The target is RfaJ, a putative lipopolysaccharide 1,2-glucosyltransferase from Brachyspira; the sequence used here may represent one domain of the protein. Its binding site combines a helical face with a neighboring set of strands and loops. The binder is a 63-residue minibinder with a long N-terminal loop, two helices and a short C-terminal strand.

Target sequence: MNKIMNISLISDDKFVTYIATLIVSILKNSSENDKFCFHLIEDGIKDENKNKLLMLKEIKDFEIKFYKPNYKNVEKYKKWQETFKKNGYPIWHYSVFIKLDIPFILKDLDNVLFIDADSIVLNKLNYVFNMDISNHFLICESWYCKGLKNLDPKLYKYILDIGYKNPEYNCVHGAVLLFNIKK

Starting binder sequence: GFKPKNLDDVPPIKTYDELSEEDKQVVEDVILEVAEILGDNPELFANELREMFKGMVLIKPLN

Predicted starting complex, target first:
């Protein structure tokens, strides 16, 4: 059964070259029968650069869909970024928070794998998509899952305040996220 | 039932300098293919990609 692998990406126009490299790495590390749909939440990508991404179909066919971010949430994340600057915390660019919106923007999908734009994939993704996540909404890197309340209590509180209702693991690392949206 | 799962089952993240020579070749092959498709001058474009991706985070899923 050849299920489509749904991969979520976030990029502005500046990062399109990174996205292109990530997509190529995914395609080159796939089996002939693997099928992909890329869901790119874009923050101002120009048509010229969208056309460059479509040229990558020369390697292997795939689907790509473009989504606008929730602009009200983007304004909220910019305010969070200013709050972190004011309080002397490490500066996260507001766009890192756009991934919190993936379950809402892509609400009609089952499993979605988010990968940061500045990543390269070195092996097949099938293992990740074949993981049994029926009991989980989100799987993330463990080094952020412990102790967020103790390590960064302000970020922990902001995550709770924005309605993320299950903080039993105290952080979510953003480099790779596997969402079970239609649970 | 919503809970984040521990990441022991998620692919490790590496930097370029931590890669085997085999994995470095995978990166190089990716760079060359991007440069051929998207670059007006593939050799210059590939050089730009190599500099851009130094120290980059890499994902190697388990088999």

All structures and binding outcomes described here are computed, not measured. In the starting complex, binder helix 1 lies across the target's helical face, helix 2 meets target T17, Y18 and T21, and the strand pairs with the target backbone at I120 and L122. The N-terminal loop runs along target H136 to E141. Each design carries one binder substitution and is compared with the working design, the best sequence up to that point.

The first design carries K3I, and the predicted call is no difference. Binder K3, in the N-terminal loop, only grazes target N135, H136 and F137. Isoleucine settles against H136, but binder K5 loses its own contact with that histidine, so the changes may cancel. The starting sequence remains the working design.

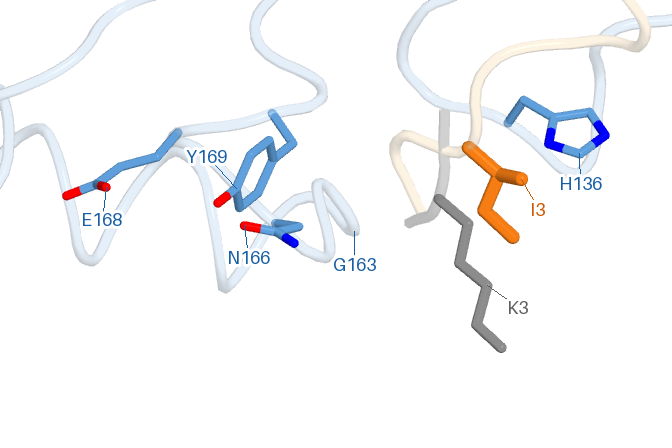
K3I is shown near target H136, G163 and N166, with the old side chain in gray, the new one in orange and target residues in blue. Each close-up shows one of several predicted models, with close polar atoms joined by dashes; a bond that most other predictions lack is treated as absent in the text.

In the V57K variant, the modelled interaction with the target is strengthened. Valine at this strand position makes only glancing contact with target D118, S119 and I120. Lysine forms salt bridges with target D116 and D118 and rests against S119 and A175, while its backbone hydrogen-bonds to those of D118 and I120. Smaller packing contacts are both gained and lost elsewhere. The benefit probably comes from placing a positive charge beside an acidic loop while extending the strand pairing. V57K is carried forward.

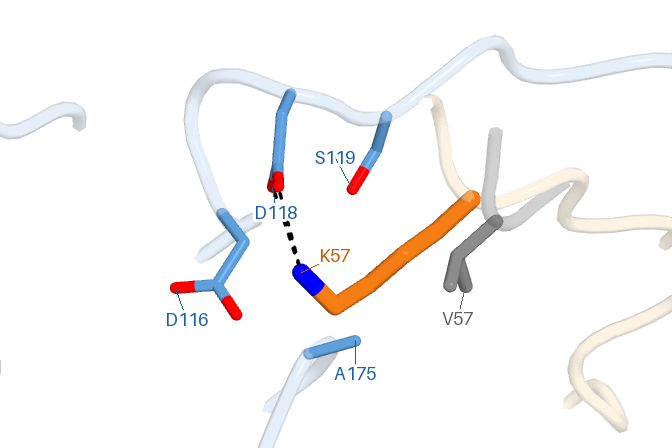
V57K is shown with target D116, D118, S119 and A175.

Per the model, L38V probably lowers affinity for the target. Binder L38, on helix 1, reaches target K52, M55 and L56, whereas valine retains only K52. The shorter side chain apparently cannot cover the hydrophobic surface of M55 and L56, and its beta branching is also less suited to a helix. The working design keeps L38.

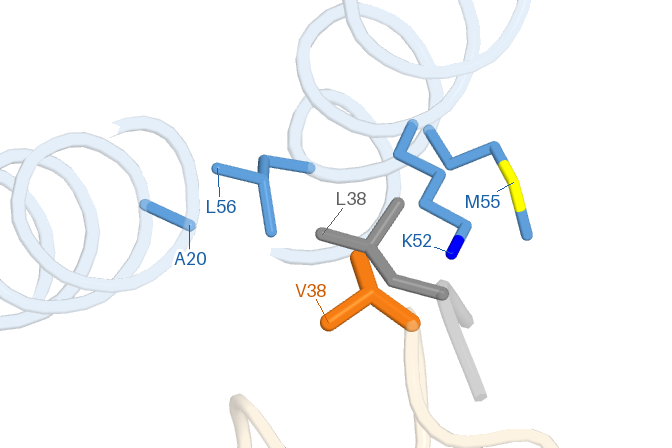
L38V is shown with target A20, K52, M55 and L56.

Predicted engagement of the target by the P61I variant persists essentially unchanged. Binder P61, just beyond the strand, contacts target V121, N123 and K124. Isoleucine keeps the backbone hydrogen bond to N123 but lies against target L125, Y127 and V128 instead, and binder F2, P11 and I13 lose contacts. One set of nonpolar interactions seems to replace another of similar value, and the substitution is not retained.

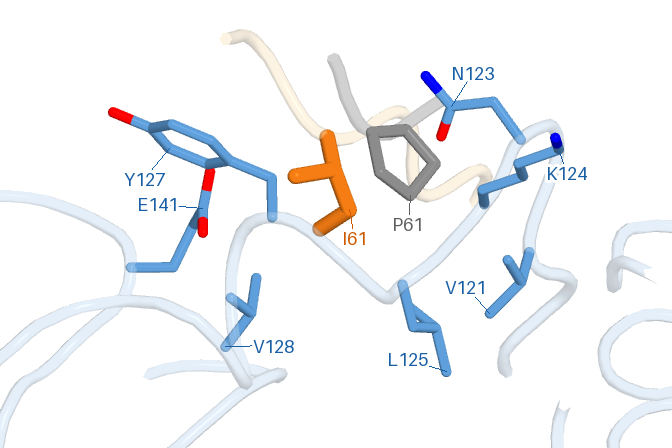
P61I is shown with target V121, N123, K124, L125, Y127 and V128.

For I37W, the computed call is worse. Binder I37, on helix 1, fits against a hydrophobic patch formed by target M55, L56 and I59. Tryptophan keeps L56 but turns toward target A20, K52 and L53, donating a hydrogen bond to the K52 backbone. Neighboring binder L38 loses its contact with K52, which suggests that the large ring crowds this part of the interface at a cost its new interactions do not repay. Isoleucine stays.

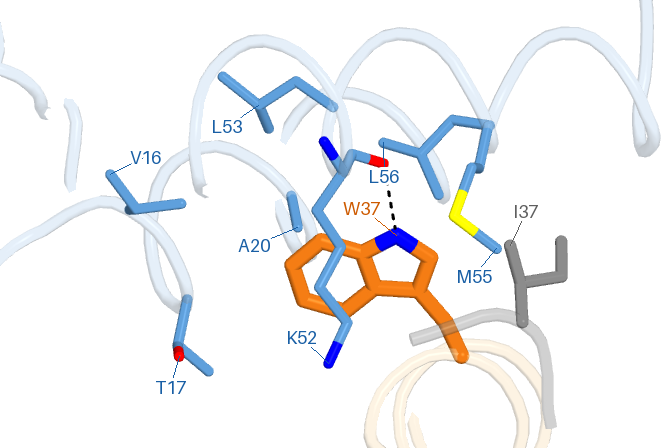
I37W is shown with target A20, K52, L53, M55 and L56.

In the I37Y variant, the interaction with the target is predicted to weaken. Tyrosine leaves target M55 and L56 and lies against E58 and I59, while binder L38 also loses M55. The two aromatic residues point in different directions, yet both disturb L38, consistent with a position that accommodates a rigid, bulky ring poorly. The working design is unchanged.

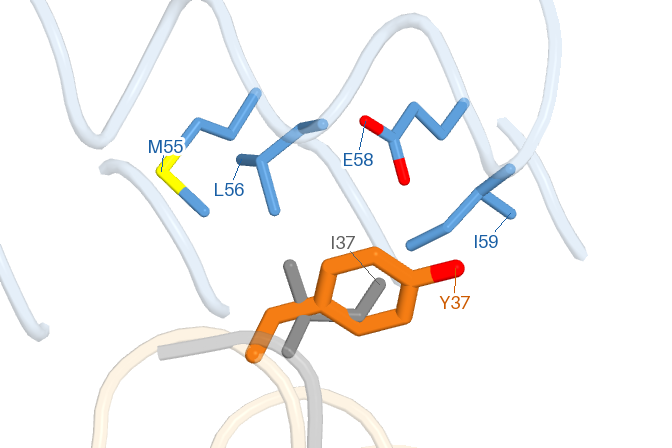
I37Y is shown with target M55, L56, E58 and I59.

Per the model, L49V probably does not alter affinity for the target. Leucine and valine at this helix 2 position both only brush target T17 and T21, so shortening the side chain removes little from the interface. Elsewhere, binder V34 gains a contact with target A20 and binder F2 loses one with target G163. L49 is kept.

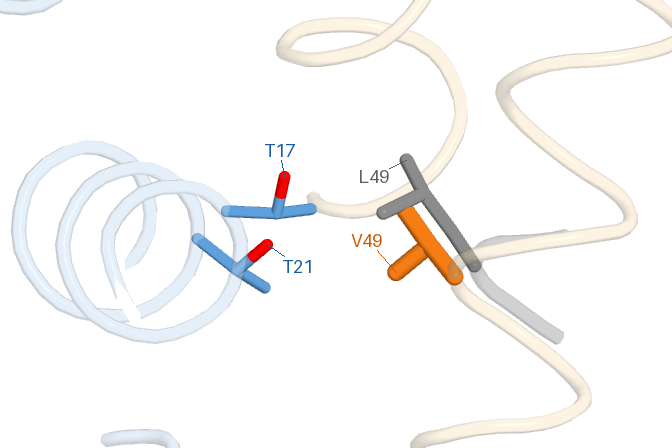
L49V is shown with target T17 and T21.

Modelled engagement of the target by the F45V variant wanes sharply. Binder F45, on helix 2, has only marginal contact with target T17, and valine has no consistent contact at all, a difference too small to explain the result. However, binder L38 also comes away from target M55 and L56. The phenylalanine may therefore support the binder's own fold, holding helix 1 in position against the target. The substitution is rejected.

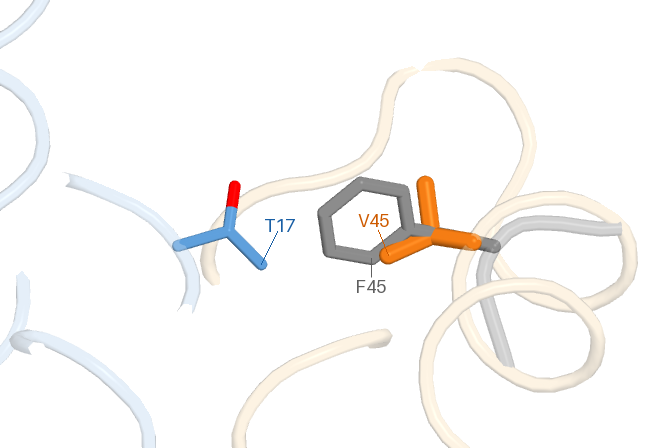
F45V is shown with target T17.

For V30M, the predicted call is far worse. Binder V30, on helix 1, sits against target V24 and S25. With methionine, the binder cannot be placed on the target reliably, so the new contacts cannot be interpreted. A plausible explanation is that the helices approach too closely here to admit a longer side chain. V30 remains in the working design.

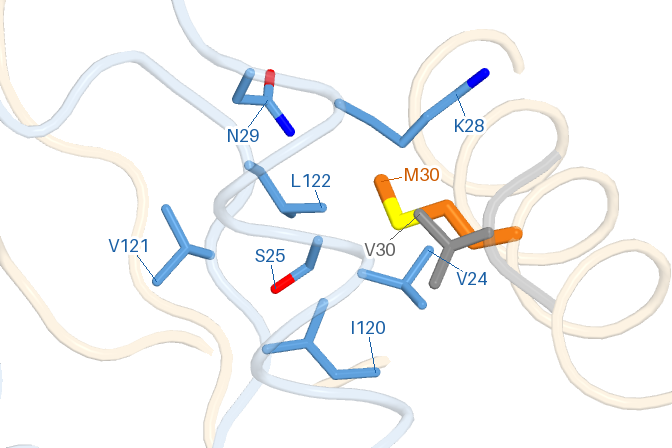
V30M is shown with target V24, S25, K28, N29 and L122.

In the L58M variant, the computed interaction with the target is strengthened. Leucine at this strand position only skims target I120 and L122 in the working design, whereas methionine makes steady contact with I120. Its flexible, unbranched chain may fit better beside the paired strands. Other contacts shift as well, with binder V10 meeting target E141 and binder P11 leaving target V128. L58M joins V57K in the working design.

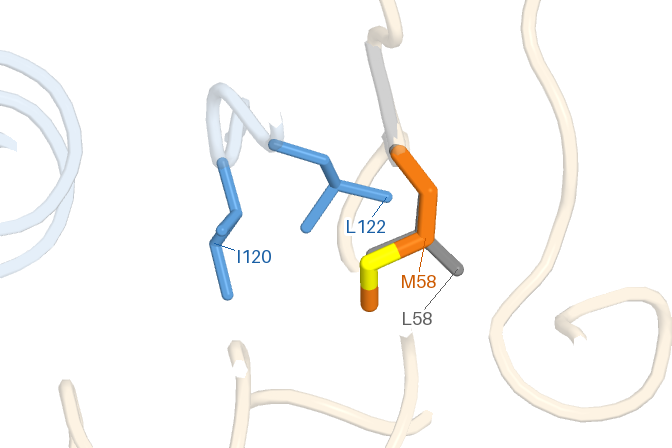
L58M is shown with target I120 and L122.

Per the model, I37K probably leaves affinity for the target unaltered. In the current working design, binder I37 touches target M55 and I59; lysine touches E58 and I59. Its flexible methylene chain can supply some nonpolar contact, and its charge is compatible with E58, although no salt bridge appears. Losing M55 from this position thus need not be costly in itself, which supports bulk as the difficulty with the aromatic residues. I37K is not carried forward.

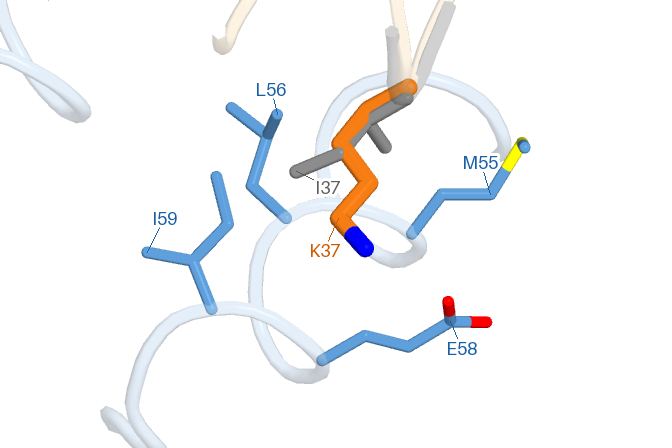
I37K is shown with target M55, L56, E58 and I59.

Engagement of the target by the F2K variant is expected to hold about level. Binder F2 rests on target N135, while lysine makes only slight contact with N135 and H136, and binder V10 loses target E141. The contacts of F2 vary between designs, suggesting a loosely held terminus that contributes little. The working design retains F2.

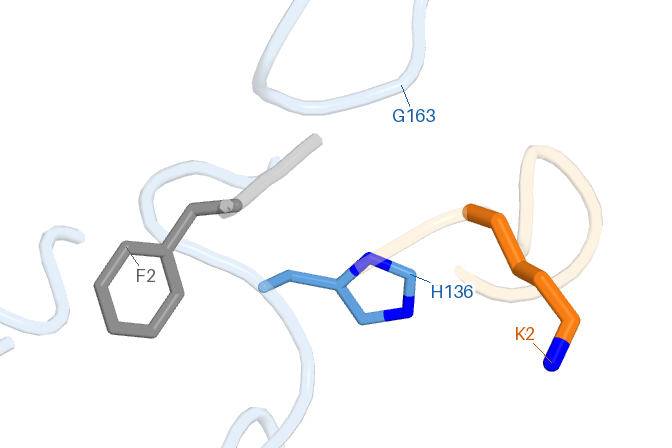
F2K is shown with target H136 and G163, with the old binder superimposed on the new pose.

For F2Y, the computed call is no difference. Tyrosine preserves the aromatic ring and adds a hydroxyl group, and its contact moves from target N135 to K165. Changing partners without apparent cost again suggests that this position has no specific pocket to fill. The substitution is not adopted.

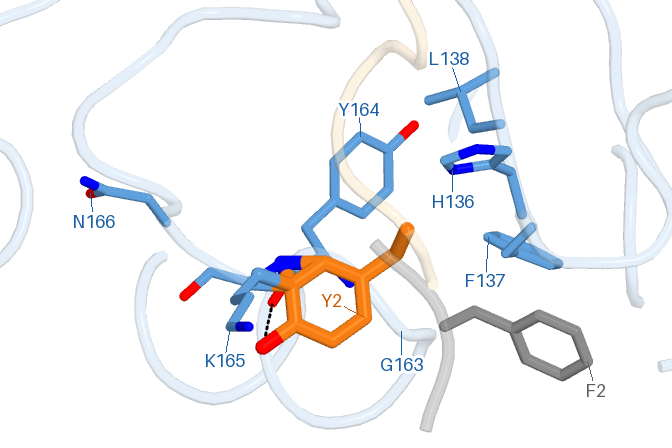
F2Y is shown with target H136, F137, G163, Y164 and K165.

In the I37V variant, the predicted interaction with the target is preserved. Valine is one carbon smaller than isoleucine but has the same branched, nonpolar character, and it maintains the contacts with target M55 and I59. A compact aliphatic residue appears sufficient here. With no clear gain, the working design keeps I37.

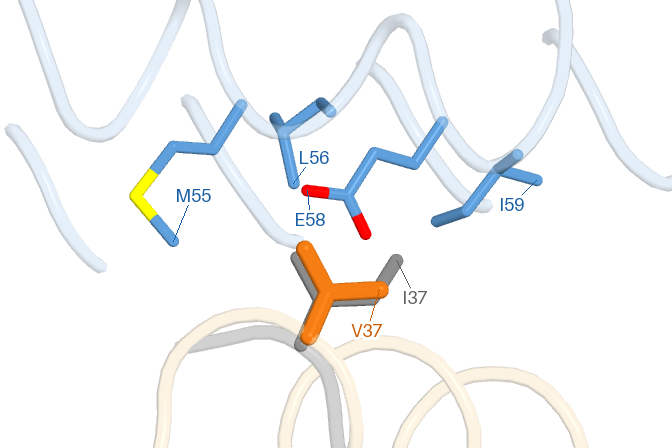
I37V is shown with target M55, L56, E58 and I59.

Per the model, I13Y probably has little effect on affinity for the target. Binder I13, in the N-terminal loop, contacts target E141 and A175, whereas tyrosine only grazes A175. Binder K57 shifts its packing from target A175 to D118, and binder V10 loses target E141. The lost contacts seem to be peripheral, or to be offset by the adjustment at K57. I13 is retained.

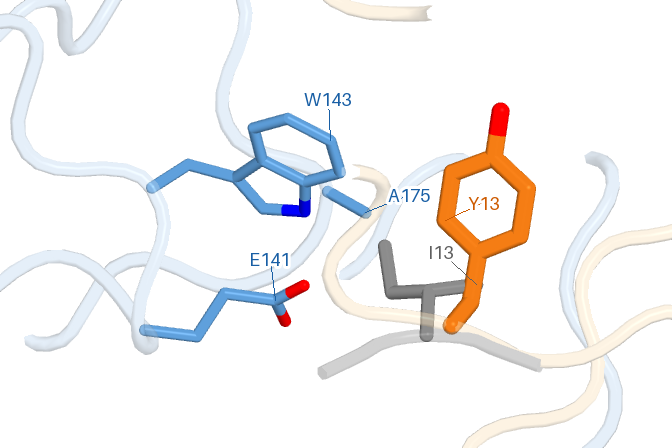
I13Y is shown with target E141, W143 and A175.

Computed engagement of the target by the K3Q variant stays about the same. Binder K3 is only loosely associated with target H136, and glutamine forms a backbone hydrogen bond to that residue. Such a bond near a chain end probably gains little because it competes with water. As with isoleucine at this position, the substitution is not kept.

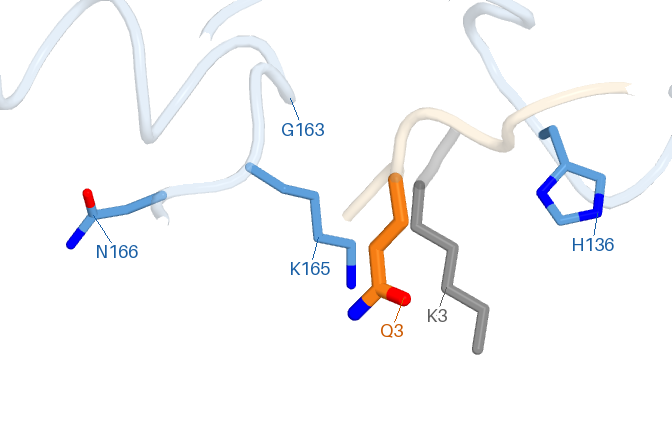
K3Q is shown with target H136, G163, K165 and N166.

For P11L, the predicted call is better. Binder P11 has no persistent target contact in the working design, while leucine lies against the hydrophobic side chains of target V128 and V176. The preceding loop also engages more closely: binder N6 hydrogen-bonds to target S142, and binder L7 pairs with the backbone of target C140 and reaches V176. In exchange, binder V10 loses target E141 and binder I59 loses V176. Leucine probably provides a nonpolar anchor, and removing proline may free the backbone to settle, although this design cannot separate the two effects. P11L is carried forward.

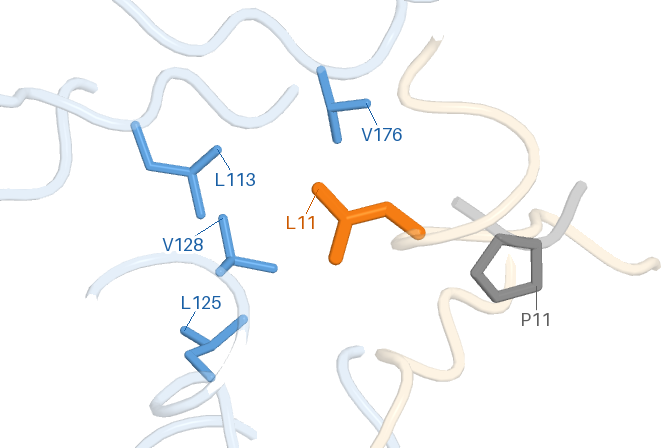
P11L is shown with target L113, L125, V128 and V176, with the old binder superimposed on the new pose.

The best design of the series combines P11L, V57K and L58M. It ranks far above the starting sequence in predicted binding, and its interface is modelled with confidence.

Final binder sequence: GFKPKNLDDVLPIKTYDELSEEDKQVVEDVILEVAEILGDNPELFANELREMFKGMKMIKPLN

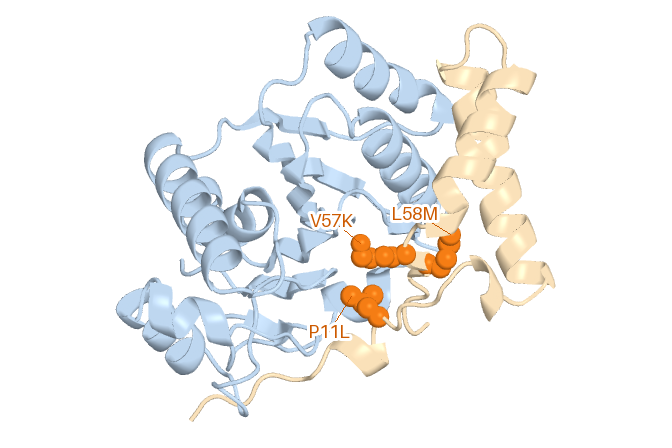
The whole final complex is shown with the target in pale blue, the binder in pale orange and the side chains that differ from the start (L11, K57 and M58) as orange spheres.

The predictions favor a binder that engages this target through its strand, helix 1 and N-terminal loop together. On the strand, they favor backbone pairing with target D118, I120 and L122 through binder positions 57 and 59, a positive side chain at 57 facing target D116 and D118, and a flexible hydrophobic one at 58 against target I120. On helix 1, they favor a small residue such as valine at 30 against target V24 and S25, and the reach of leucine at 38 for target M55 and L56. Binder position 37 accepts isoleucine, valine or lysine. In the loop, leucine at 11 is preferred to proline for covering target V128 and V176.

The changes to avoid, according to the predictions, are aromatic bulk at binder position 37, a shorter side chain at 38 and, above all, methionine at 30 or valine in place of F45, which seems to matter despite scarcely meeting the target. Binder positions 2, 3, 13, 49 and 61 tolerate the substitutions examined but show no predicted gain from them.